Redesigning a minibinder against the antitermination protein

The target is the antitermination protein: MNAKVNNKTMDWSKLSAHQWLEQYGLWVRSTKSKVSANPLACLIDQNDTTRIRSSKVSMPCEIEDYEAVEVSKLLAAMHNDEREFLQERAWLLILKYENDWSYRTIANTHGVGKDTVRKEIDKGLAYLDGKIEALAEFDNEKKSR

The starting minibinder is: HYSPPRRLLKSGKLSPEQRKQLAVAVARYLLHQGASIEEIEEVIDDLFPDDPEAREAAREFLQ

A model of the two together, with the target as the first chain:
Amino acid sequence: MNAKVNNKTMDWSKLSAHQWLEQYGLWVRSTKSKVSANPLACLIDQNDTTRIRSSKVSMPCEIEDYEAVEVSKLLAAMHNDEREFLQERAWLLILKYENDWSYRTIANTHGVGKDTVRKEIDKGLAYLDGKIEALAEFDNEKKSR
Amino acid sequence: HYSPPRRLLKSGKLSPEQRKQLAVAVARYLLHQGASIEEIEEVIDDLFPDDPEAREAAREFLQ
Repeated sequence: MNAKVNNKTMDWSKLSAHQWLEQYGLWVRSTKSKVSANPLACLIDQNDTTRIRSSKVSMPCEIEDYEAVEVSKLLAAMHNDEREFLQERAWLLILKYENDWSYRTIANTHGVGKDTVRKEIDKGLAYLDGKIEALAEFDNEKKSR
Repeated sequence: HYSPPRRLLKSGKLSPEQRKQLAVAVARYLLHQGASIEEIEEVIDDLFPDDPEAREAAREFLQ
């Protein structure tokens, strides 16, 4: 069996945080999103009901499963941070990109202003951009100390 | 710890579809973290005790 298991080299530098999360949202909503990186989860039925409802999907998902898993791990690390403001921002990013909620919907459900939501999401994206840049620099350092 | 989604659920402002989406998002997050199906179902039951449709959406995702 020739699975694409060893395609583990992530090129973090090719996309921004916004673009990675945009692609991750497409991956989650597409019929391709059922593949899990967790080996125990490989027994899970891949015909889940969370596939895309065709709302705003206008472009194909261009990332592969292993890339989507790495984005998911990055979000989870942010969510598991001990600092509560990062946990909150991680969930705002999930609502925005994974669930495709508008700023207005997020604002209404949280009882806050739309501009507050936009600013908090922008801060979350900036945090992830920093993490992505560090990951990309680490790869470059391995090439040219 | 699920303080942000728990606070959102307590707000009473979510539609049934939004609650389903949130349940699936929680389940997906835990699955990618390596939680067992049993652990995920326990969290889903705790967060959505009064919403069998949301729990079913998470269960369908896990299958």

Every structure and binding verdict here comes from a computed prediction of the interface, not from a measurement.

1. What does L8I/L14M do to the starting design, our first template? Result: The mutant is expected to be a far weaker binder. In the template, binder Leu8 and Leu14 both rest on target Trp101 and Thr109, and Leu8 also reaches His110. The swaps keep both positions hydrophobic, so shape may matter here, but the model cannot place the mutant reliably.

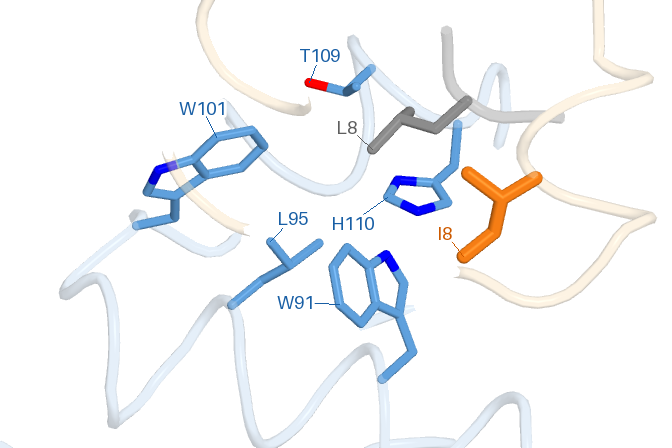
L8I near target Trp101, Thr109 and His110, with the old side chain gray, the new one orange and target residues blue. Only one of the repeated predictions is pictured each time, with dashes for its possible hydrogen bonds; the description keeps to bonds found in a majority of the models.

2. How does Y2F/P5I fare? Result: It is expected to be a stronger binder and becomes the template. Binder Tyr2 has no lasting contact, whereas Phe2, lacking the hydroxyl, settles against target His79. In the first helix, Ile5 takes over the proline's contact with target Trp91. The added aromatic contact may help, though neither swap is tested alone.

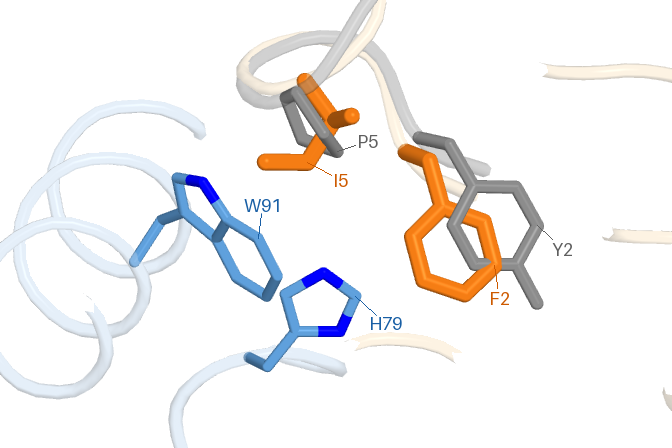
P5I and Y2F with target His79 and Trp91.

3. Does H1P/H32F make a difference? Result: Predicted binding is about the same, and the template stays. Binder Phe32 gives up histidine's hydrogen bond to target Ser72 but adds packing against Tyr24 and Val35, perhaps an even trade. The backbone hydrogen bond from binder position 1 moves from target His79 to Trp91.

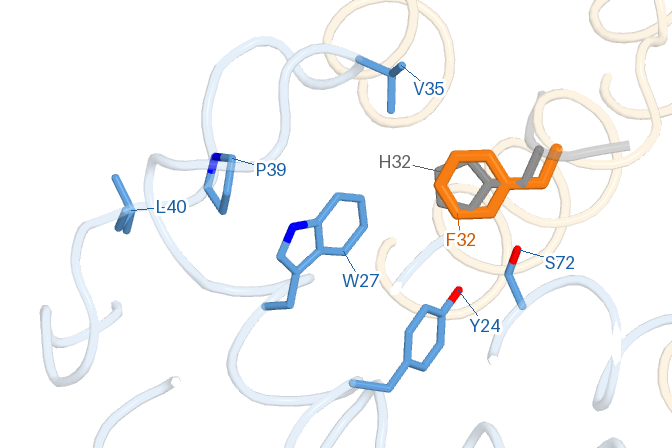
H32F among target Tyr24, Trp27, Val35 and Ser72.

4. What comes of L22D/R28V? Result: By the model, this mutant is far less likely to bind. No dependable bound arrangement emerges. Valine cannot replace binder Arg28's salt bridge to target Glu98, and Asp22 puts a charge where leucine grazed target Leu95 and Asn99. Either could be costly.

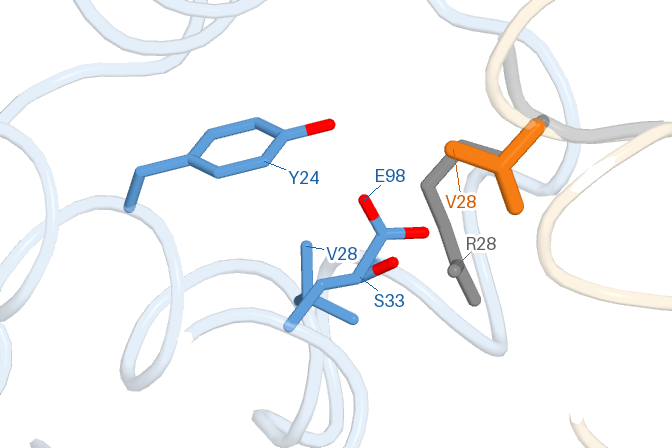
R28V overlaid on the template's pose, with target Tyr24, Val28 and Glu98.

5. What about S3P/I5L in the first helix? Result: A weaker binder is expected. Binder Leu5 still meets target Trp91, while position 3 trades a faint contact with target Glu84 for one with Gln87. Farther away, binder Arg28 stops packing against target Glu98, which may matter more than these small local changes.

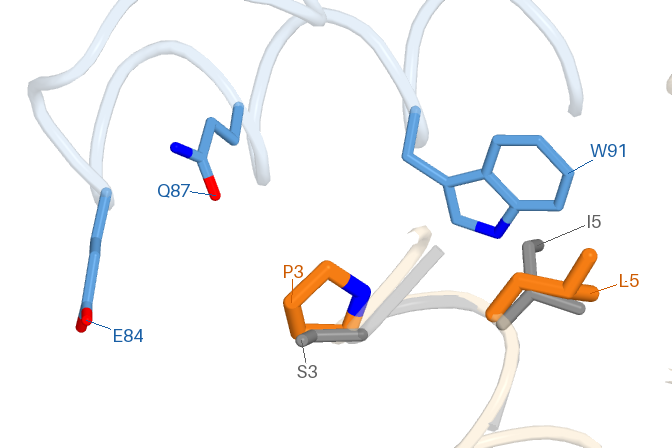
I5L and S3P with target Glu84, Gln87 and Trp91.

6. Where does I5P/L14Y/Y29E lead? Result: The mutant is about as likely to bind, by the model, and is not kept. Binder Tyr14 adds target Trp101 and a hydrogen bond to His110, and Pro5 adds target His79. Binder Glu29 retains the hydrogen bond to target His79 but loses the one to Asn80. The binder shifts, pulling its Leu8 and Lys13 off target Thr109, so gains and losses may cancel.

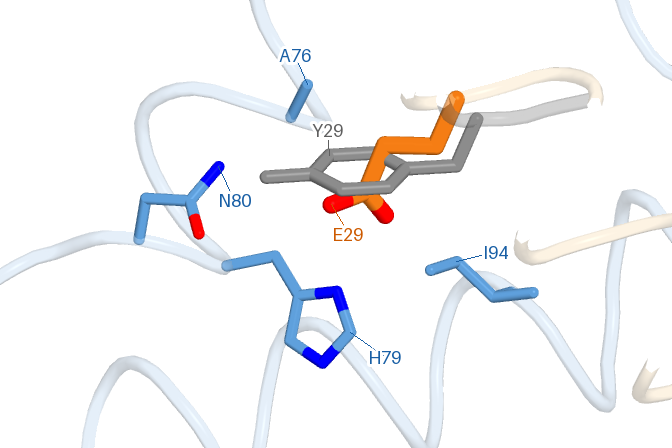
Y29E beside target Ala76, His79 and Asn80.

7. How does S3K/I5F/Q21L compare? Result: It is expected to be a much weaker binder. Leucine's side chain cannot make binder Gln21's hydrogen bond to target Trp101, and Phe5 brings extra bulk to the spot facing target Trp91. With no trustworthy placement of the mutant, these remain possible causes, as does the new charge at binder position 3.

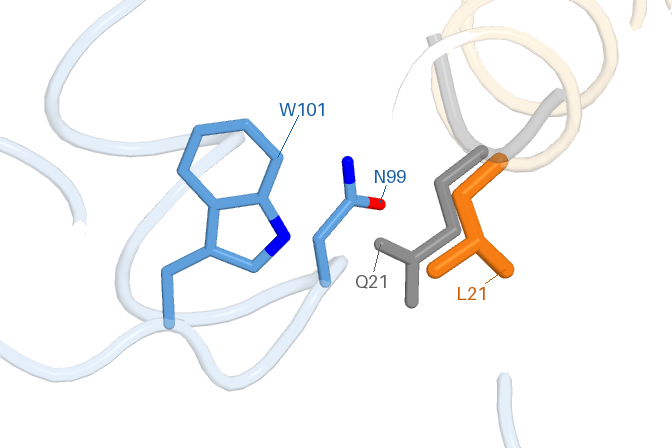
Q21L with target Asn99 and Trp101.

8. What happens with the larger side chains of L14Y/Q21F/V26M? Result: Binding becomes far less likely, by the model. All three find new contacts, but binder Phe21 forfeits the hydrogen bond to target Trp101. The binder also moves, losing Leu8 against target Thr109, Arg28's packing against target Glu98 and Tyr29's hydrogen bond to target His79. The extra bulk seems to displace existing interactions.

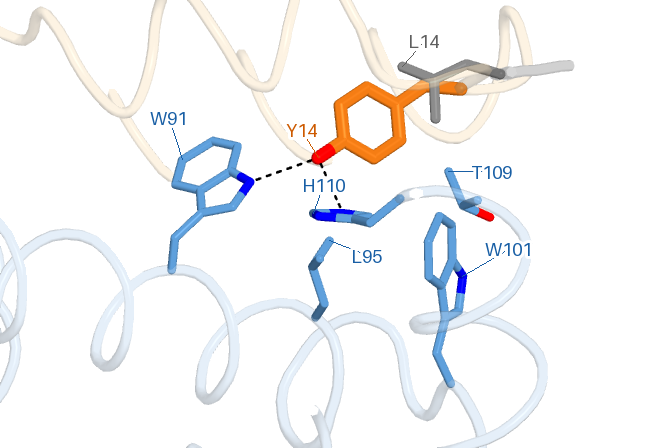
L14Y among target Trp91, Leu95, Trp101, Thr109 and His110.

9. What is the effect of P4E/I5L/L8I? Result: The model expects a far weaker binder. Binder Glu4 sets a negative charge close to target Glu88, and binder Arg7 loses its salt bridge to that same residue, making repulsion a plausible cause. Binder Ile8 also holds only target His110, where leucine reached Thr109 too.

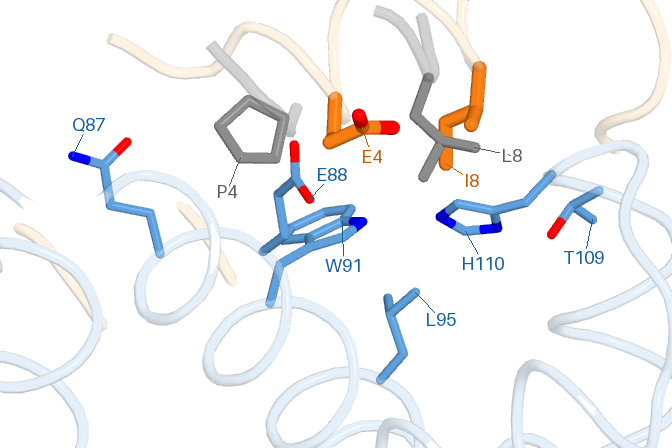
P4E and L8I with target Glu88, Trp91, Thr109 and His110.

10. How does the template respond to F2R/S3N/A25G? Result: The mutant is much less likely to bind, by the model. The swaps remove binder Phe2's ring from target His79 and put flexible glycine in the second helix, where it may loosen the fold. The bound position is too uncertain to check either idea.

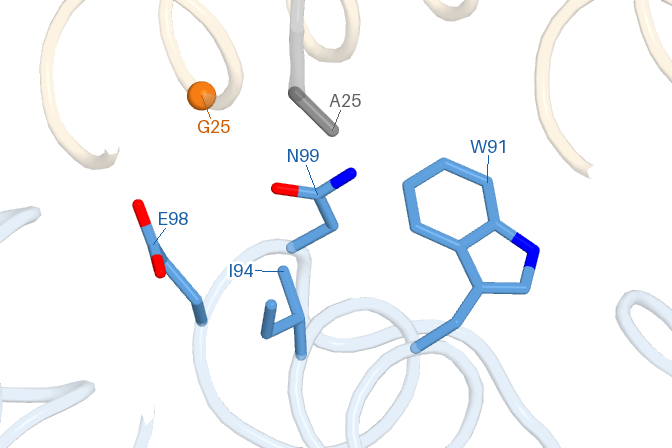
A25G near target Trp91, Ile94, Glu98 and Asn99.

11. What does F2M/Q21N/F61Y bring? Result: A far weaker binder is predicted. Binder Met2 loses the contact with target His79. Yet Asn21 hydrogen bonds to both target Asn99 and Trp101, and Tyr61 gains target Val35. Losing binder Phe2 is a reasonable suspect, though the contacts hardly explain so large a drop.

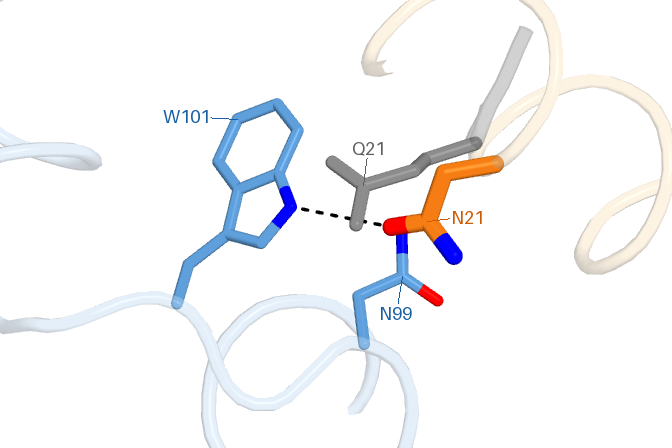
Q21N beside target Asn99 and Trp101.

12. What if L14V/L22F shrinks one leucine and enlarges another? Result: This is expected to be a much weaker binder. Binder Val14 no longer reaches target Thr109, while Phe22 presses against target Leu95 and Trp101. The ring may crowd that space, or simply fail to offset the lost loop contact.

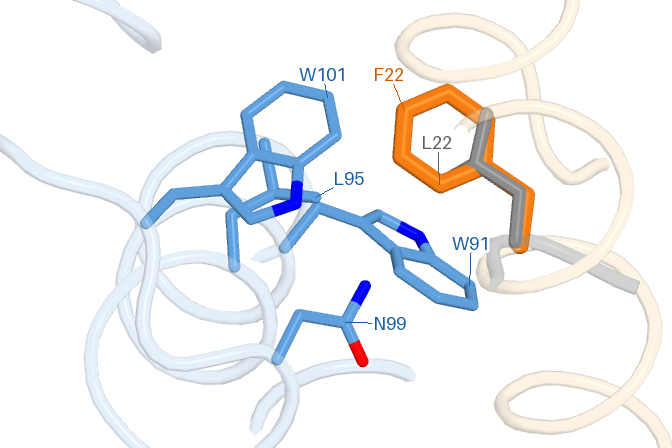
L22F with target Trp91, Leu95, Asn99 and Trp101.

13. How does I5V/R7K/A25S turn out? Result: It is more likely to bind, by the model, and becomes the template, carrying Phe2 along. Binder Ala25 only skims the target, but Ser25 sits against Trp91 and hydrogen bonds to Glu98 and Asn99 there. Binder Val5 keeps target Trp91, and Lys7 keeps the salt bridge to target Glu88, though not Glu84. Serine's small hydroxyl looks the likeliest contributor, but it is not tested alone.

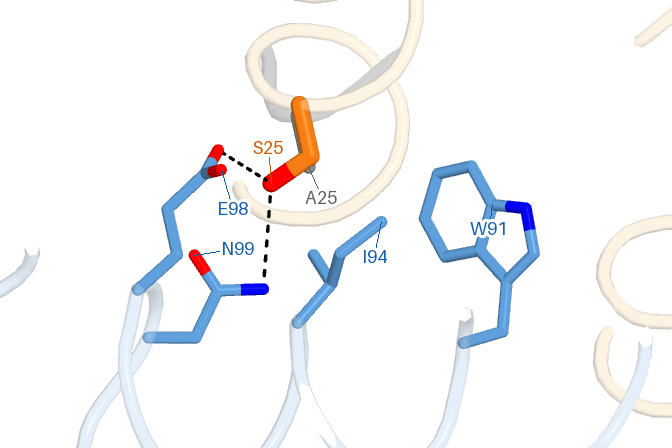
A25S among target Trp91, Ile94, Glu98 and Asn99.

14. Do the loop swaps K13N/Q63H matter? Result: The mutant is expected to be a weaker binder. Binder Asn13 stays on target Thr109 and adds a hydrogen bond to the backbone of Asn108. However, binder position 63 loses its backbone hydrogen bond to target Asn38, which may outweigh that gain.

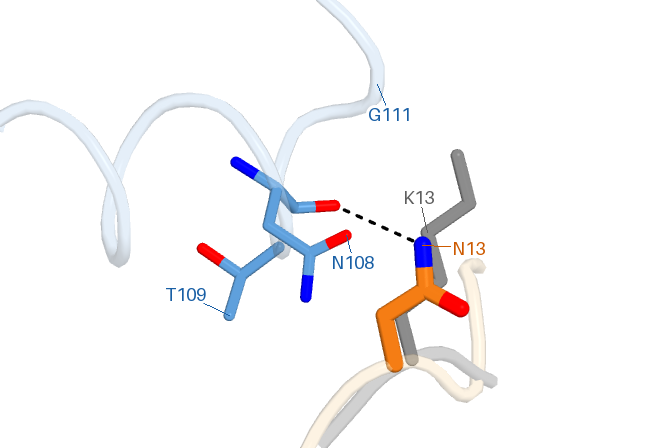
K13N with target Asn108, Thr109 and Gly111.

15. What does H1P/H32F do on this template? Result: Again, predicted binding hardly moves, and neither swap is kept. Binder position 1 has no stable contact either way. Binder Phe32 exchanges the hydrogen bond to target Ser72 for contact with Tyr24, while staying against Trp27.

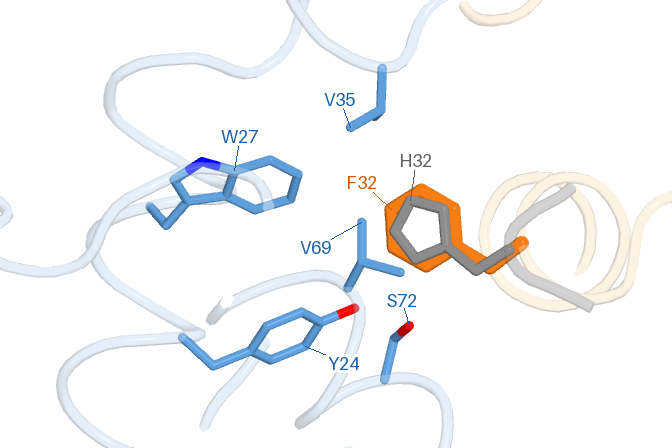
H32F beside target Tyr24, Trp27 and Ser72.

16. And what of K7R/H32F? Result: An equally good binder is expected, more or less, so the template stands. Binder Arg7 pairs with target Glu88 as lysine does, and Phe32 still lies against target Trp27 and Ser72. Either positive residue seems to serve, suggesting that R7K did not drive the gain in mutant 13.

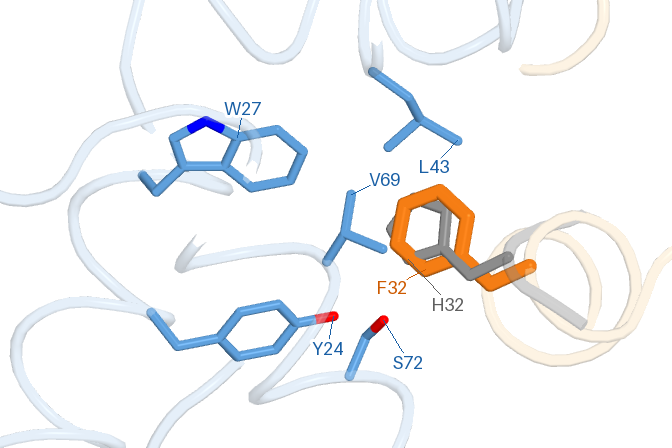
H32F with target Tyr24, Trp27, Val69 and Ser72.

17. What follows from H1P/L8I/E42A? Result: By the model, binding is less likely. Binder positions 1 and 42 make no lasting target contact before or after. Ile8 again lets go of target Thr109, so isoleucine, which branches closer to the backbone, may lack leucine's reach.

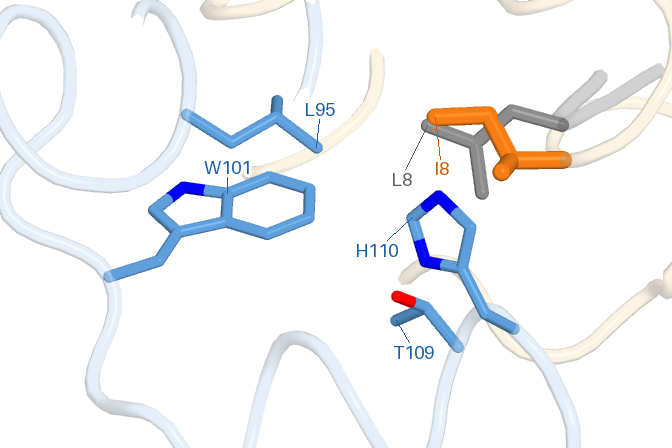
L8I near target Leu95, Trp101, Thr109 and His110.

18. How does R28H/Y29S/Q33F play out in the second helix? Result: It is expected to be a weaker binder. Binder His28 offers target Glu98 a hydrogen bond in place of a salt bridge, and Ser29 loses target Ala76 and Asn80. Binder His32 also loses its contact with target Trp27 and its hydrogen bond to Ser72. Broader packing by binder Phe33 apparently cannot compensate.

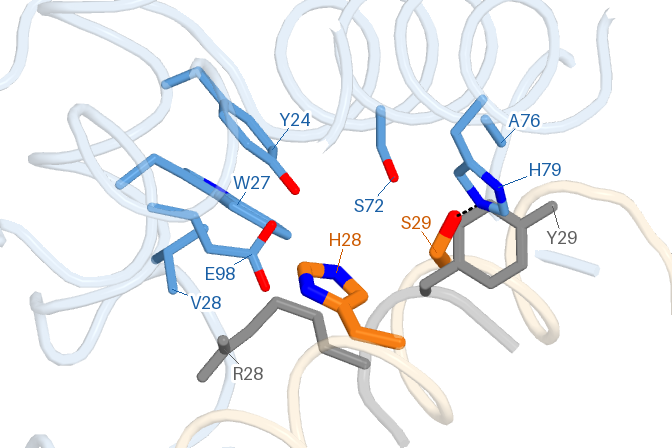
R28H and Y29S with target Tyr24, Ala76, His79 and Glu98.

19. What does L8S/V26L change? Result: The model makes this mutant far less likely to bind. Binder Ser8 hydrogen bonds to target Trp91 and His110 but leaves Thr109. Binder Leu26 and Phe2 both come away from target Trp91. The new polar contacts seem a poor substitute for the lost hydrophobic packing.

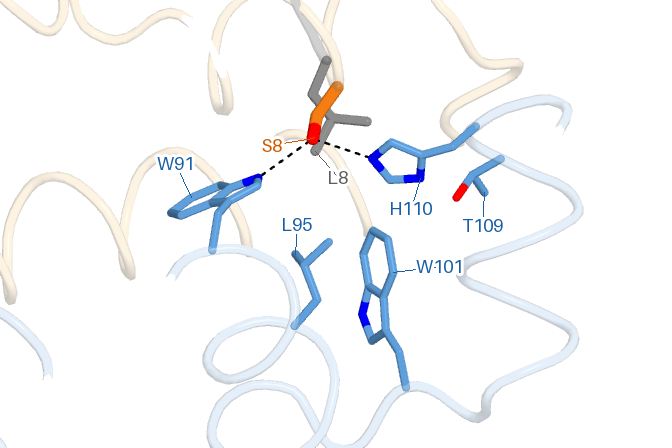
L8S among target Trp91, Trp101, Thr109 and His110.

The best design is mutant 13, which carries Y2F/P5V/R7K/A25S and is expected to be a far stronger binder than the starting design: HFSPVRKLLKSGKLSPEQRKQLAVSVARYLLHQGASIEEIEEVIDDLFPDDPEAREAAREFLQ

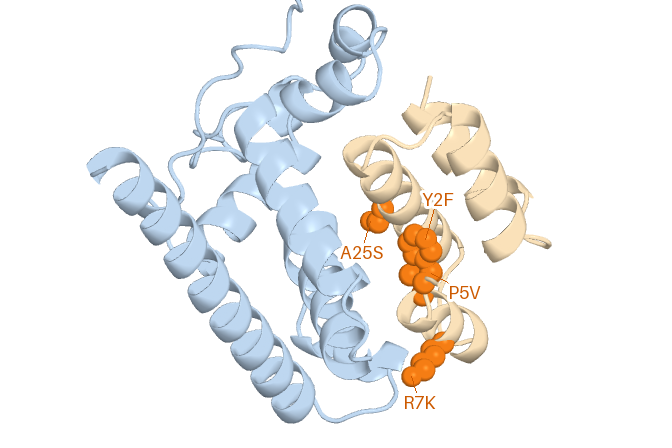
The final complex, with the target pale blue, the binder pale orange and side chains that differ from the start as orange spheres.

What does this target want from a binder? The predictions favor close packing around target Trp91, supplied by binder Phe2, Pro4, Val5, Leu22, Ser25 and Val26, with Phe2 also meeting target His79. They favor leucine at binder position 8 against target Thr109 and His110, and enough reach at position 14 to touch Thr109 too.

Around that core, the favored design pairs binder Lys7 with target Glu88, where arginine also seems to serve, and binder Arg28 with target Glu98. Hydrogen bonds link binder Ser25 to target Glu98 and Asn99, Gln21 to target Trp101, and Tyr29 to target Asn80. Binder position 32 accepts either histidine or phenylalanine against target Trp27.

The predictions disfavor mutants that put an acid at binder position 4 or 22, replace Phe2, Leu8 or Arg28, or add hydrophobic bulk at positions 21, 22 and 26. Because the swaps come in groups, these individual preferences remain inferences.